Engineer: A helix tyrosine stands out in this site on RimI, a bacterial enzyme that acetylates ribosomal protein S18.

The target is MEIRLLRPDDANMYWDLRLEALSNNPEAFATSYEEAMSKEDPVREVSKRLADPDSFTFGAIWDDEIVGMMTLVTQETNKLKHAAHLIGVYVSPVVRNKGVGSQLLEKTIEKAKEEGYIEKINLSVVTSNESAIRLYEKAGFYTWGVEEKALKMHGDYYDEKHMTLDISDE

The starting nanobody is QVQLQESGGGLVQAGGSLRLSCAGSGRLSNFFILAWFRQAPGKEREFVSSILVRDDVTVYRDSVKGRFTIARDNAANAVYLQMNSLKPEDTAVYYCAAMAKGSSEFYWGQGTQVTVSS

Predicted complex (target, then binder):
């Protein structure tokens, strides 16, 4: 299994995993499955996003498939560029409990440190996702807020924890 | 090339039920996603329901959740859509669709007409 930055040529494999993720964990993503299924050229959109210099998507590659993903989004605005956001986190059930999430997170944090200007990483996670929360806590993320009714889906509400990892150079 | 064939459409009164079936010329279990879409006159084709083949996870459009059930039967090499509590707004041509792993495109069936009268 290889963990690497995804390139535009990985767009089809990424789209497979994205549809799986939206099917299995719809509460983890702002985009709905129905919206995803309505896109006219989703692979082209993904390819453009993978080429975006303000976005770094890591994939876990196994048997020529992407089985895990995680995206670090940076900001260009001078007042905001010290903070990055972690989004799009998913690990396929076929490789769960094999340390894939931990390896993706390690690579993503390493990338953030390499950029040099990033001082912290922010994320949001639904409060019911206890395994993801434990993963983030073990990596040093701390919770600074709980947003009630952060997501509404199929008439149900989901609360989110807002978490931060400080990665300052010294 | 996979060919998909829908059956089970027809005319039904509001509140009634229909079961759509889709058969494939090849093994449906080899696909990544099996799905149903529909298209009403003058509207764009819209997602209705899907099933991930590997683990049978299902997804439904909000307007049909609780009324429609997608299921597949490997022995029969078929996918079904059970439609209960039908409403006039469910009137459409219903299409079976299949997506292979690594592809963003669906193979489409010919469609079957479902008409729900008041």
């Amino acid at each position: 299994m290889e963990i690497r930055l995804l390139r535009p040529d990985d767009a089809n494999m990424y789209w497979d995993l994205r549809l799986e993720a939206l099917s299995n964990n719809p509460e983890a993503f702002a985009t709905s499955y129905e919206e995803a299924m309505s896109k006219e050229d989703p692979v082209r959109e993904v390819s453009k996003r993978l080429a975006d210099p303000d976005s770094f998507t890591f994939g876990a590659i196994w048997d020529d498939e992407i089985v895990g993903m995680m995206t670090l989004v940076t900001q260009e605005t001078n007042k905001l560029k010290h903070a990055a956001h972690l989004i799009g986190v998913y690990v396929s059930p076929v490789v769960r409990n094999k340390g894939v999430g931990s390896q993706l997170l390690e690579k993503t944090i390493e990338k953030a440190k390499e950029e040099g200007y990033i001082e912290k990483i922010n994320l949001s996670v639904v409060t019911s996702n206890e395994s993801a929360i434990r993963l983030y806590e073990k990596a040093g993320f701390y919770t600074w807020g709980v947003e009630e009714k952060a997501l509404k889906m199929h008439g149900d509400y989901y609360d989110e924890k807002h978490m931060t990892l400080d990665i300052s150079d010294e | 090339q996979v060919q998909l064939q829908e059956s089970g459409g027809g005319l039904v009164q509001a509140g009634g039920s229909l079961r759509l079936s889709c058969a494939g010329s090849g093994r449906l279990s080899n696909f990544f996603i099996l799905a149903w879409f529909r298209q009403a006159p003058g509207k764009e084709r819209e997602f209705v329901s899907s099933i991930l083949v590997r683990d049978d996870v299902t997804v439904y459009r909000d307007s049909v959740k609780g009324r429609f059930t997608i299921a597949r039967d490997n022995a029969a090499n078929a996918v079904y859509l059970q439609m209960n509590s039908l409403k006039p707004e469910d009137t459409a041509v219903y299409y079976c669709a299949a997506m292979a792993k690594g592809s963003s495109e669906f193979y489409w069936g010919q469609g079957t007409q479902v008409t729900v009268s008041s």

Analyst: That is the target's Y33, numbering sequentially along each chain. Every structure and binding effect here is computed, not measured. Each mutant alters the template, our best nanobody so far.

Engineer: In CDR3, G102 hydrogen-bonds through its backbone to target D16, while S103 and S104 graze target N12. With G102L+S103T+S104F, which way does binding move?

Analyst: Sharply downward, the prediction says, and no reliable pose emerges. The added bulk may crowd the loop.

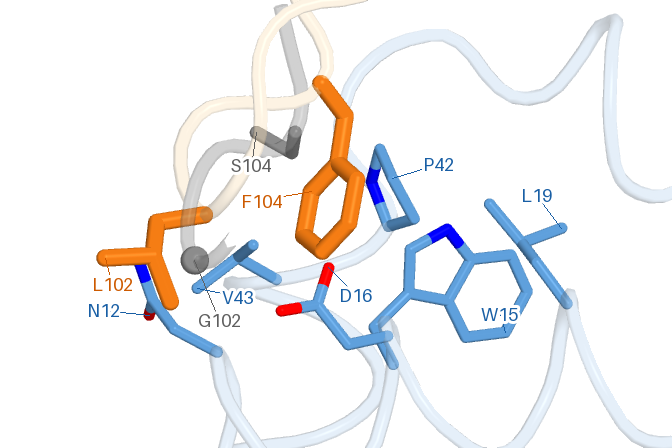
S104F and G102L near target N12, W15 and D16, with old side chains gray, new ones orange and target residues blue. Throughout, dashed lines are the polar contacts of just the one model drawn; the text follows the consensus of the predictions, so the two can differ.

Engineer: I33 in CDR1 rests on target L19, and V59 in CDR2 on target S23 and Y33. Does I33M+V59F help or hinder?

Analyst: It is a major predicted hindrance, leaving the pose uncertain. Either replacement might overfill a snug spot.

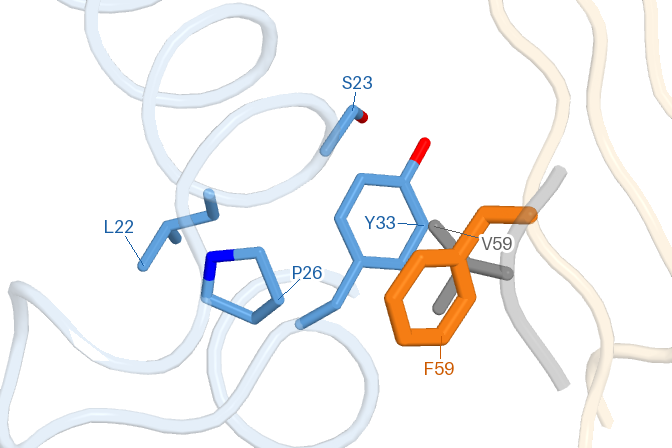
V59F near target S23 and Y33.

Engineer: R54 in CDR2 pairs with target E20 and touches target V94. Would skipping R54S+G102Y+S104D mean missing a better binder?

Analyst: No, predicted binding collapses, with no dependable pose. Losing a positive charge and adding a negative one probably suits this acidic surface poorly, though the tyrosine could also be responsible.

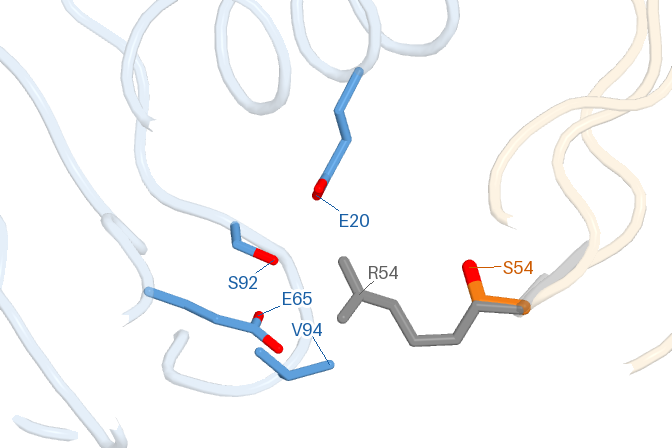
R54S, laid onto the template's pose, near target E20, E65 and V94.

Engineer: M99 in CDR3 lies against target L19. What is the impact of M99D?

Analyst: Predicted binding drops steeply. Although R54 gains a salt bridge to target E65, the aspartate sits near target D16, and those like charges probably repel.

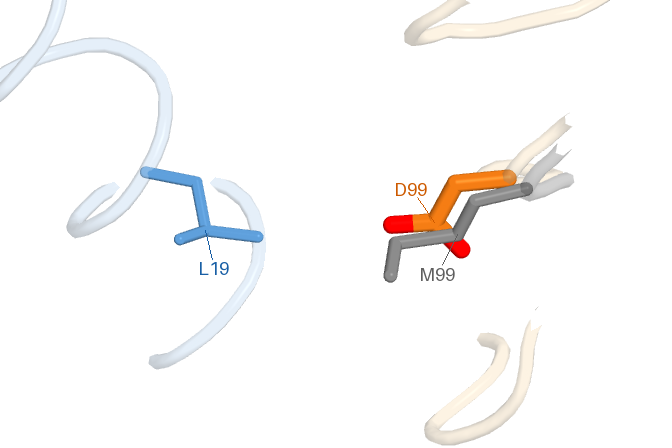
M99D beside target L19.

Engineer: L52 in CDR2 contacts target E20 and S23. Where does L52Y+S104N take binding?

Analyst: Far lower, in the model. The tyrosine hydrogen-bonds to target Y33 and the L19 backbone, and the asparagine meets target V43. But the binder's I33, S50 and R54 lose packing, suggesting the ring displaces its neighbours.

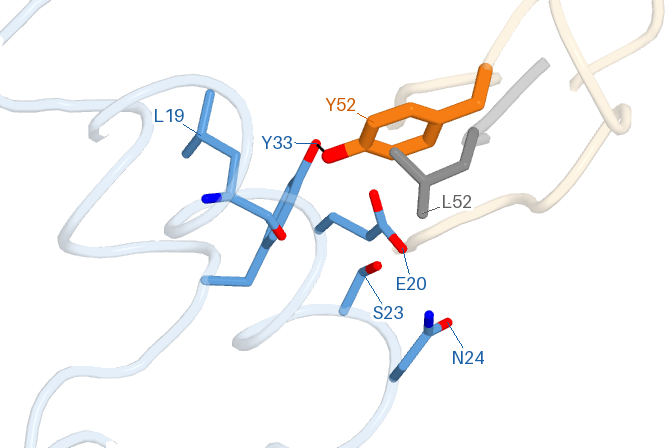
L52Y among target L19, S23 and Y33.

Engineer: S50 in CDR2 touches and hydrogen-bonds to target Y33. Your verdict on S50W?

Analyst: A large computed setback. Tryptophan reaches target L19, S23, Y33 and M37, but framework F47 loses target M37, and R61 loses its salt bridge to target E34. It probably wedges the framework away.

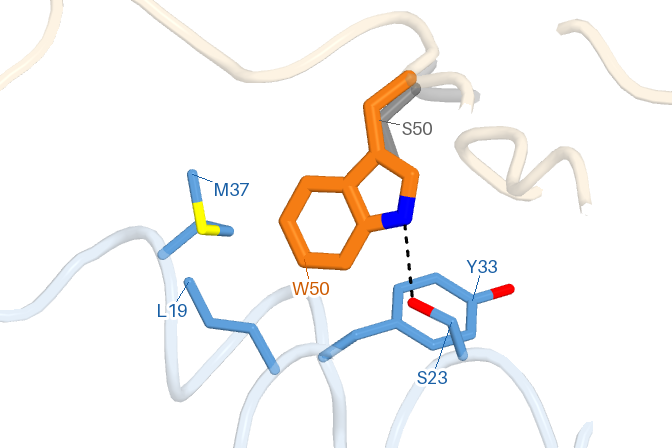
S50W among target L19, S23, Y33 and M37.

Engineer: S104 only brushes target N12, W15, P42 and V43. Would I miss anything by dropping S104N alone?

Analyst: No, it is predicted to bind about the same. Asparagine settles against target V43 to no evident benefit, which points to L52Y as the problem in the earlier pair.

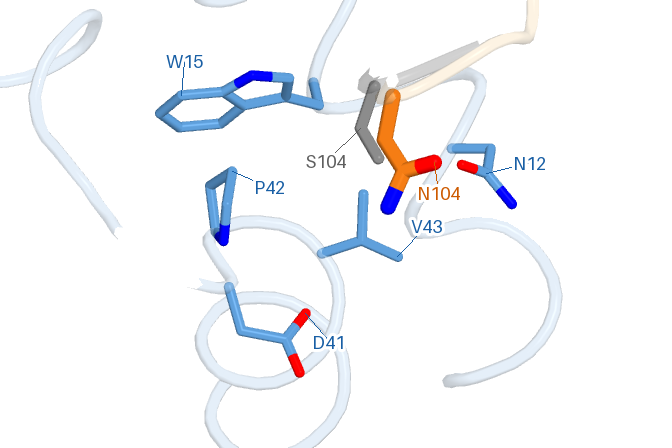
S104N near target N12, W15 and V43.

Engineer: D55 in CDR2 skims target N24, while S50 and R54 hold target Y33 and E20. What does S50A+R54E+D55S do?

Analyst: Expected binding falls heavily, and the pose is unresolved. Alanine cannot make the serine's hydrogen bond, and glutamate would face acidic residues, but the effects can't be separated.

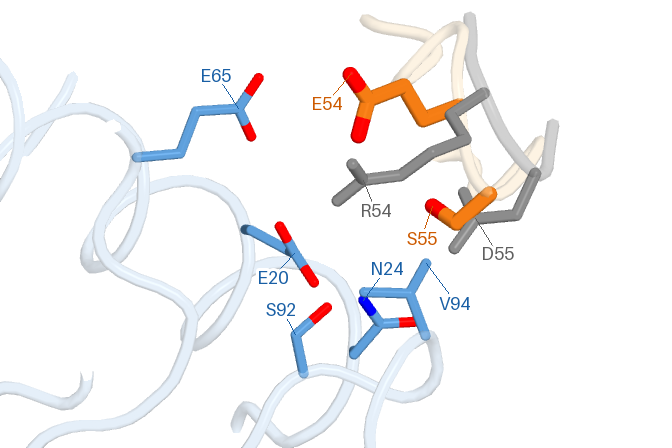
R54E and D55S, laid onto the template's pose, near target E20, N24 and E65.

Engineer: Suppose the template takes I33T, where isoleucine covers target L19. Up or down?

Analyst: Down, by prediction. Threonine leaves target L19 and only grazes target Y33. It is probably too short and polar for that hydrophobic contact.

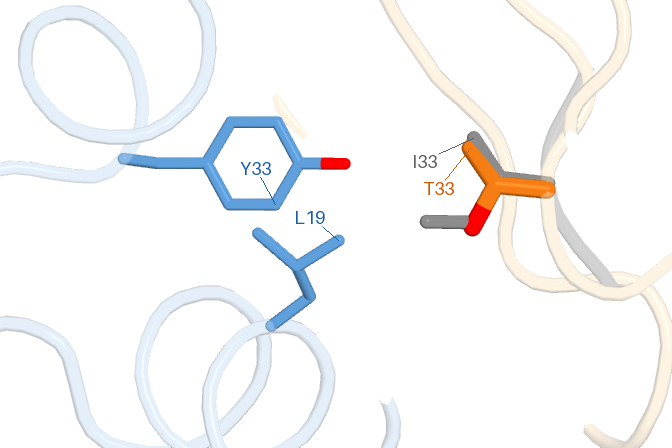
I33T near target L19 and Y33.

Engineer: F32 in CDR1 leans on target D16, and V59 on target S23 and Y33. Is F32W+V59I+S104N a help?

Analyst: A hindrance, as modelled. Tryptophan adds a hydrogen bond to target D16's backbone and isoleucine keeps valine's partners, but L52 loses target S23. S104N was neutral alone, so I suspect the other enlargements.

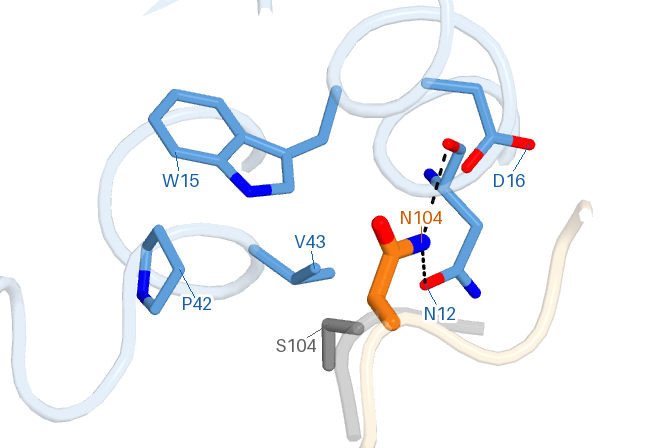
S104N near target N12, W15 and V43.

Engineer: Given how lightly S104 touches the target, can I leave out S104A?

Analyst: Keep it: predicted binding improves, and it becomes the template. Alanine itself makes little contact, but G102's backbone gains a hydrogen bond to target N12, and the binder's K65 gains one to target H154. Perhaps the loop seats better.

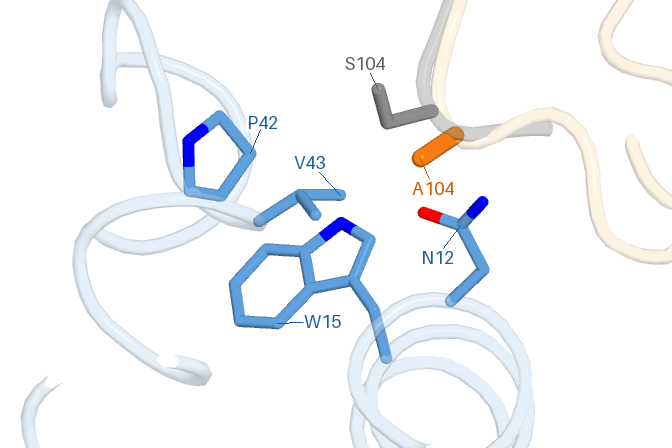
S104A near target N12, W15 and V43.

Engineer: G102 now bonds to target N12 and D16, and F106 in CDR3 rests on target M37. What is the effect of G102P+F106P?

Analyst: Computed binding is much weaker. P102 touches target D16 and L19 without those bonds, P106 has no lasting contact, and F32, I33 and L52 lose packing. Proline lacks a backbone NH and restricts bending, so the loop probably reshapes.

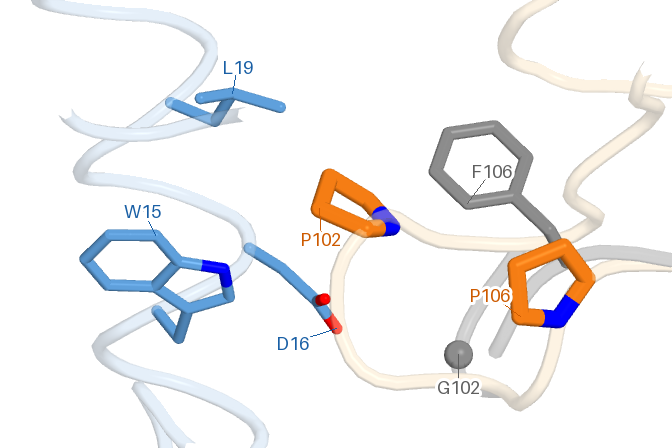
G102P and F106P, with the old binder laid onto the new pose, and target W15, D16 and L19.

Engineer: Where would binding go with F32P, replacing the ring against target D16?

Analyst: Far down, most likely, and the model finds no convincing pose. Proline may distort CDR1.

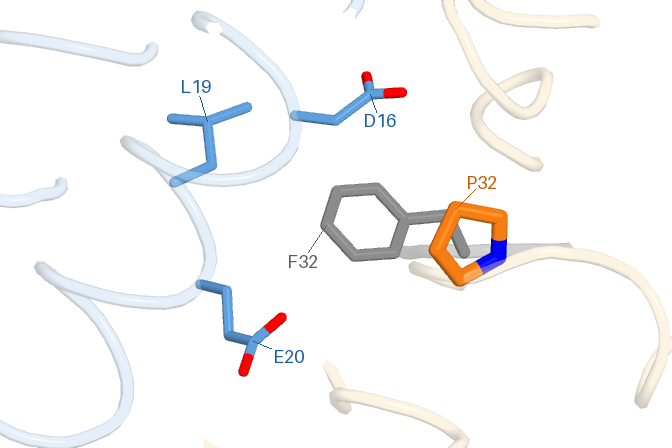
F32P near target D16, L19 and E20.

Engineer: I33 currently touches target L19 and M37, L52 target E20 and S23, and F106 target M37. How do you judge I33L+L52V+F106S?

Analyst: A severe predicted loss, without a trustworthy pose. Reshaping or shrinking these hydrophobic side chains together plausibly loosens the fit.

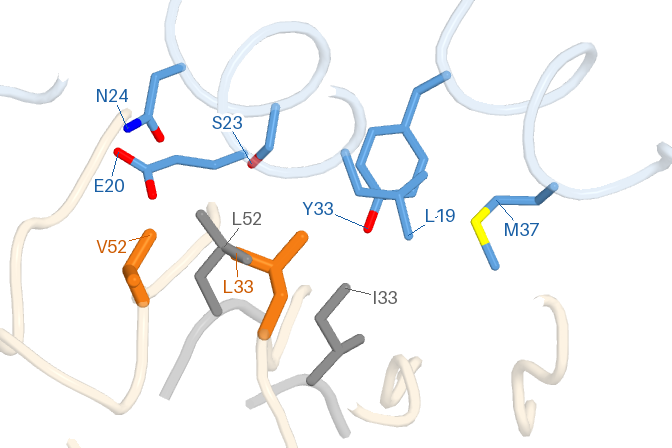
L52V and I33L near target L19, S23, Y33 and M37.

Engineer: V57 in CDR2 touches target S23, and K101 in CDR3 forms a salt bridge with target E65. Would passing over V57T+K101R cost me a better binder?

Analyst: Yes, it is expected to bind better, and becomes the template. Both contacts survive, threonine hydrogen-bonds to target N24, and F32 reaches target L19, though K65 loses target H154. The new hydroxyl may help, but neither change is isolated.

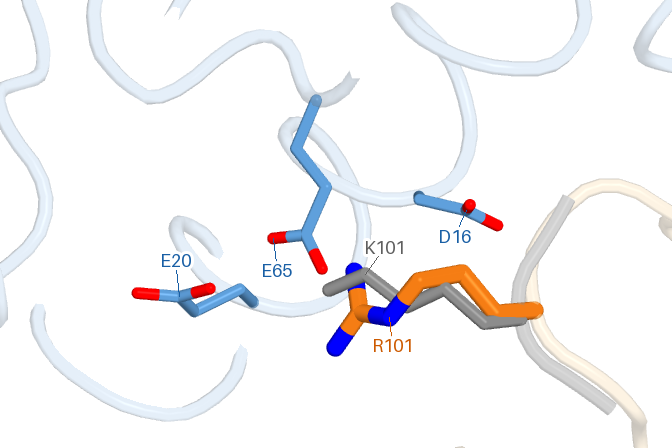
K101R near target D16, E20 and E65.

Engineer: F31 in CDR1 has no consistent contact, F32 touches target D16 and L19, and M99 target L19. How does F31M+F32Q+M99K affect binding?

Analyst: Predicted binding strengthens, so these changes are carried forward. Lysine keeps target L19 and forms a salt bridge with target D16, whose backbone hydrogen-bonds to the glutamine. M31 stays uninvolved, and G102 loses its bond to target N12. Charge pairing would fit the opposite result with M99D, although all these changes share the gain.

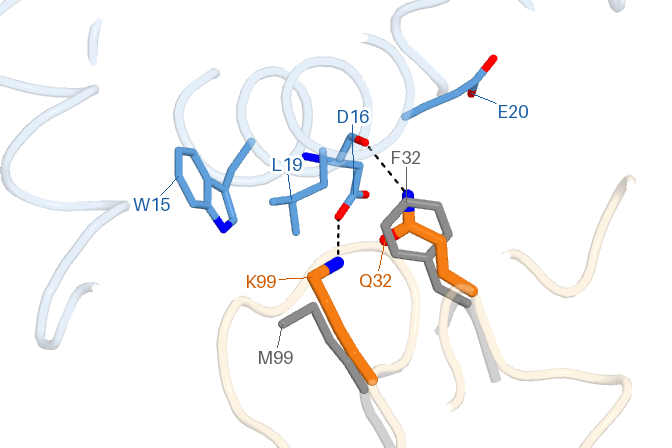
F32Q and M99K near target D16, L19 and E20.

Engineer: Which design is best overall?

Analyst: That one, with F31M+F32Q+V57T+M99K+K101R+S104A. It has a confidently modelled interface and is predicted to bind far better than the start.

Its sequence is QVQLQESGGGLVQAGGSLRLSCAGSGRLSNMQILAWFRQAPGKEREFVSSILVRDDTTVYRDSVKGRFTIARDNAANAVYLQMNSLKPEDTAVYYCAAKARGSAEFYWGQGTQVTVSS

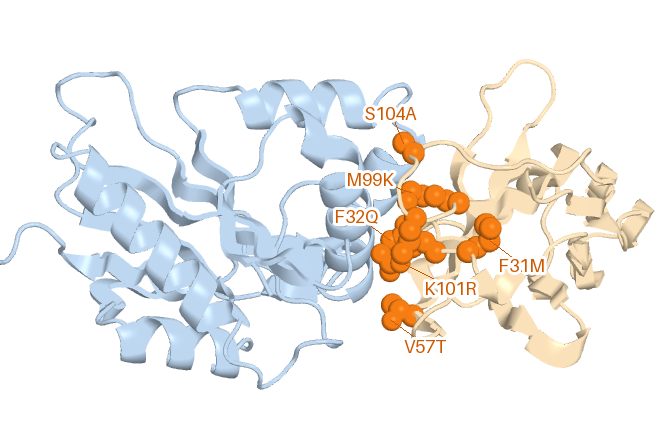
The final complex, target pale blue and binder pale orange, with side chains that differ from the start as orange spheres.

Engineer: So what does this target want from a binder?

Analyst: The predictions favor a close-fitting core surrounded by charged and polar partners. In the core, hydrophobic I33 covers target L19, and F37, F47 and F106 cover target M37. Small S50 hydrogen-bonds to target Y33, with medium-sized L52 and V59 against target S23.

Around that, they favor positive side chains facing acids: K99 at target D16, R61 at target E34, and R54 and R101 at target E65, R54 having shifted from target E20. Hydrogen bonds join Q32 and G102 to target D16, T57 to target N24, and D62 to target H154. Position 104 does best with alanine.

They disfavor negative charge near target D16, large rings at binder positions 50 and 52, threonine at 33, and the prolines tried in CDR1 and CDR3. New contacts tend not to pay when they displace existing ones.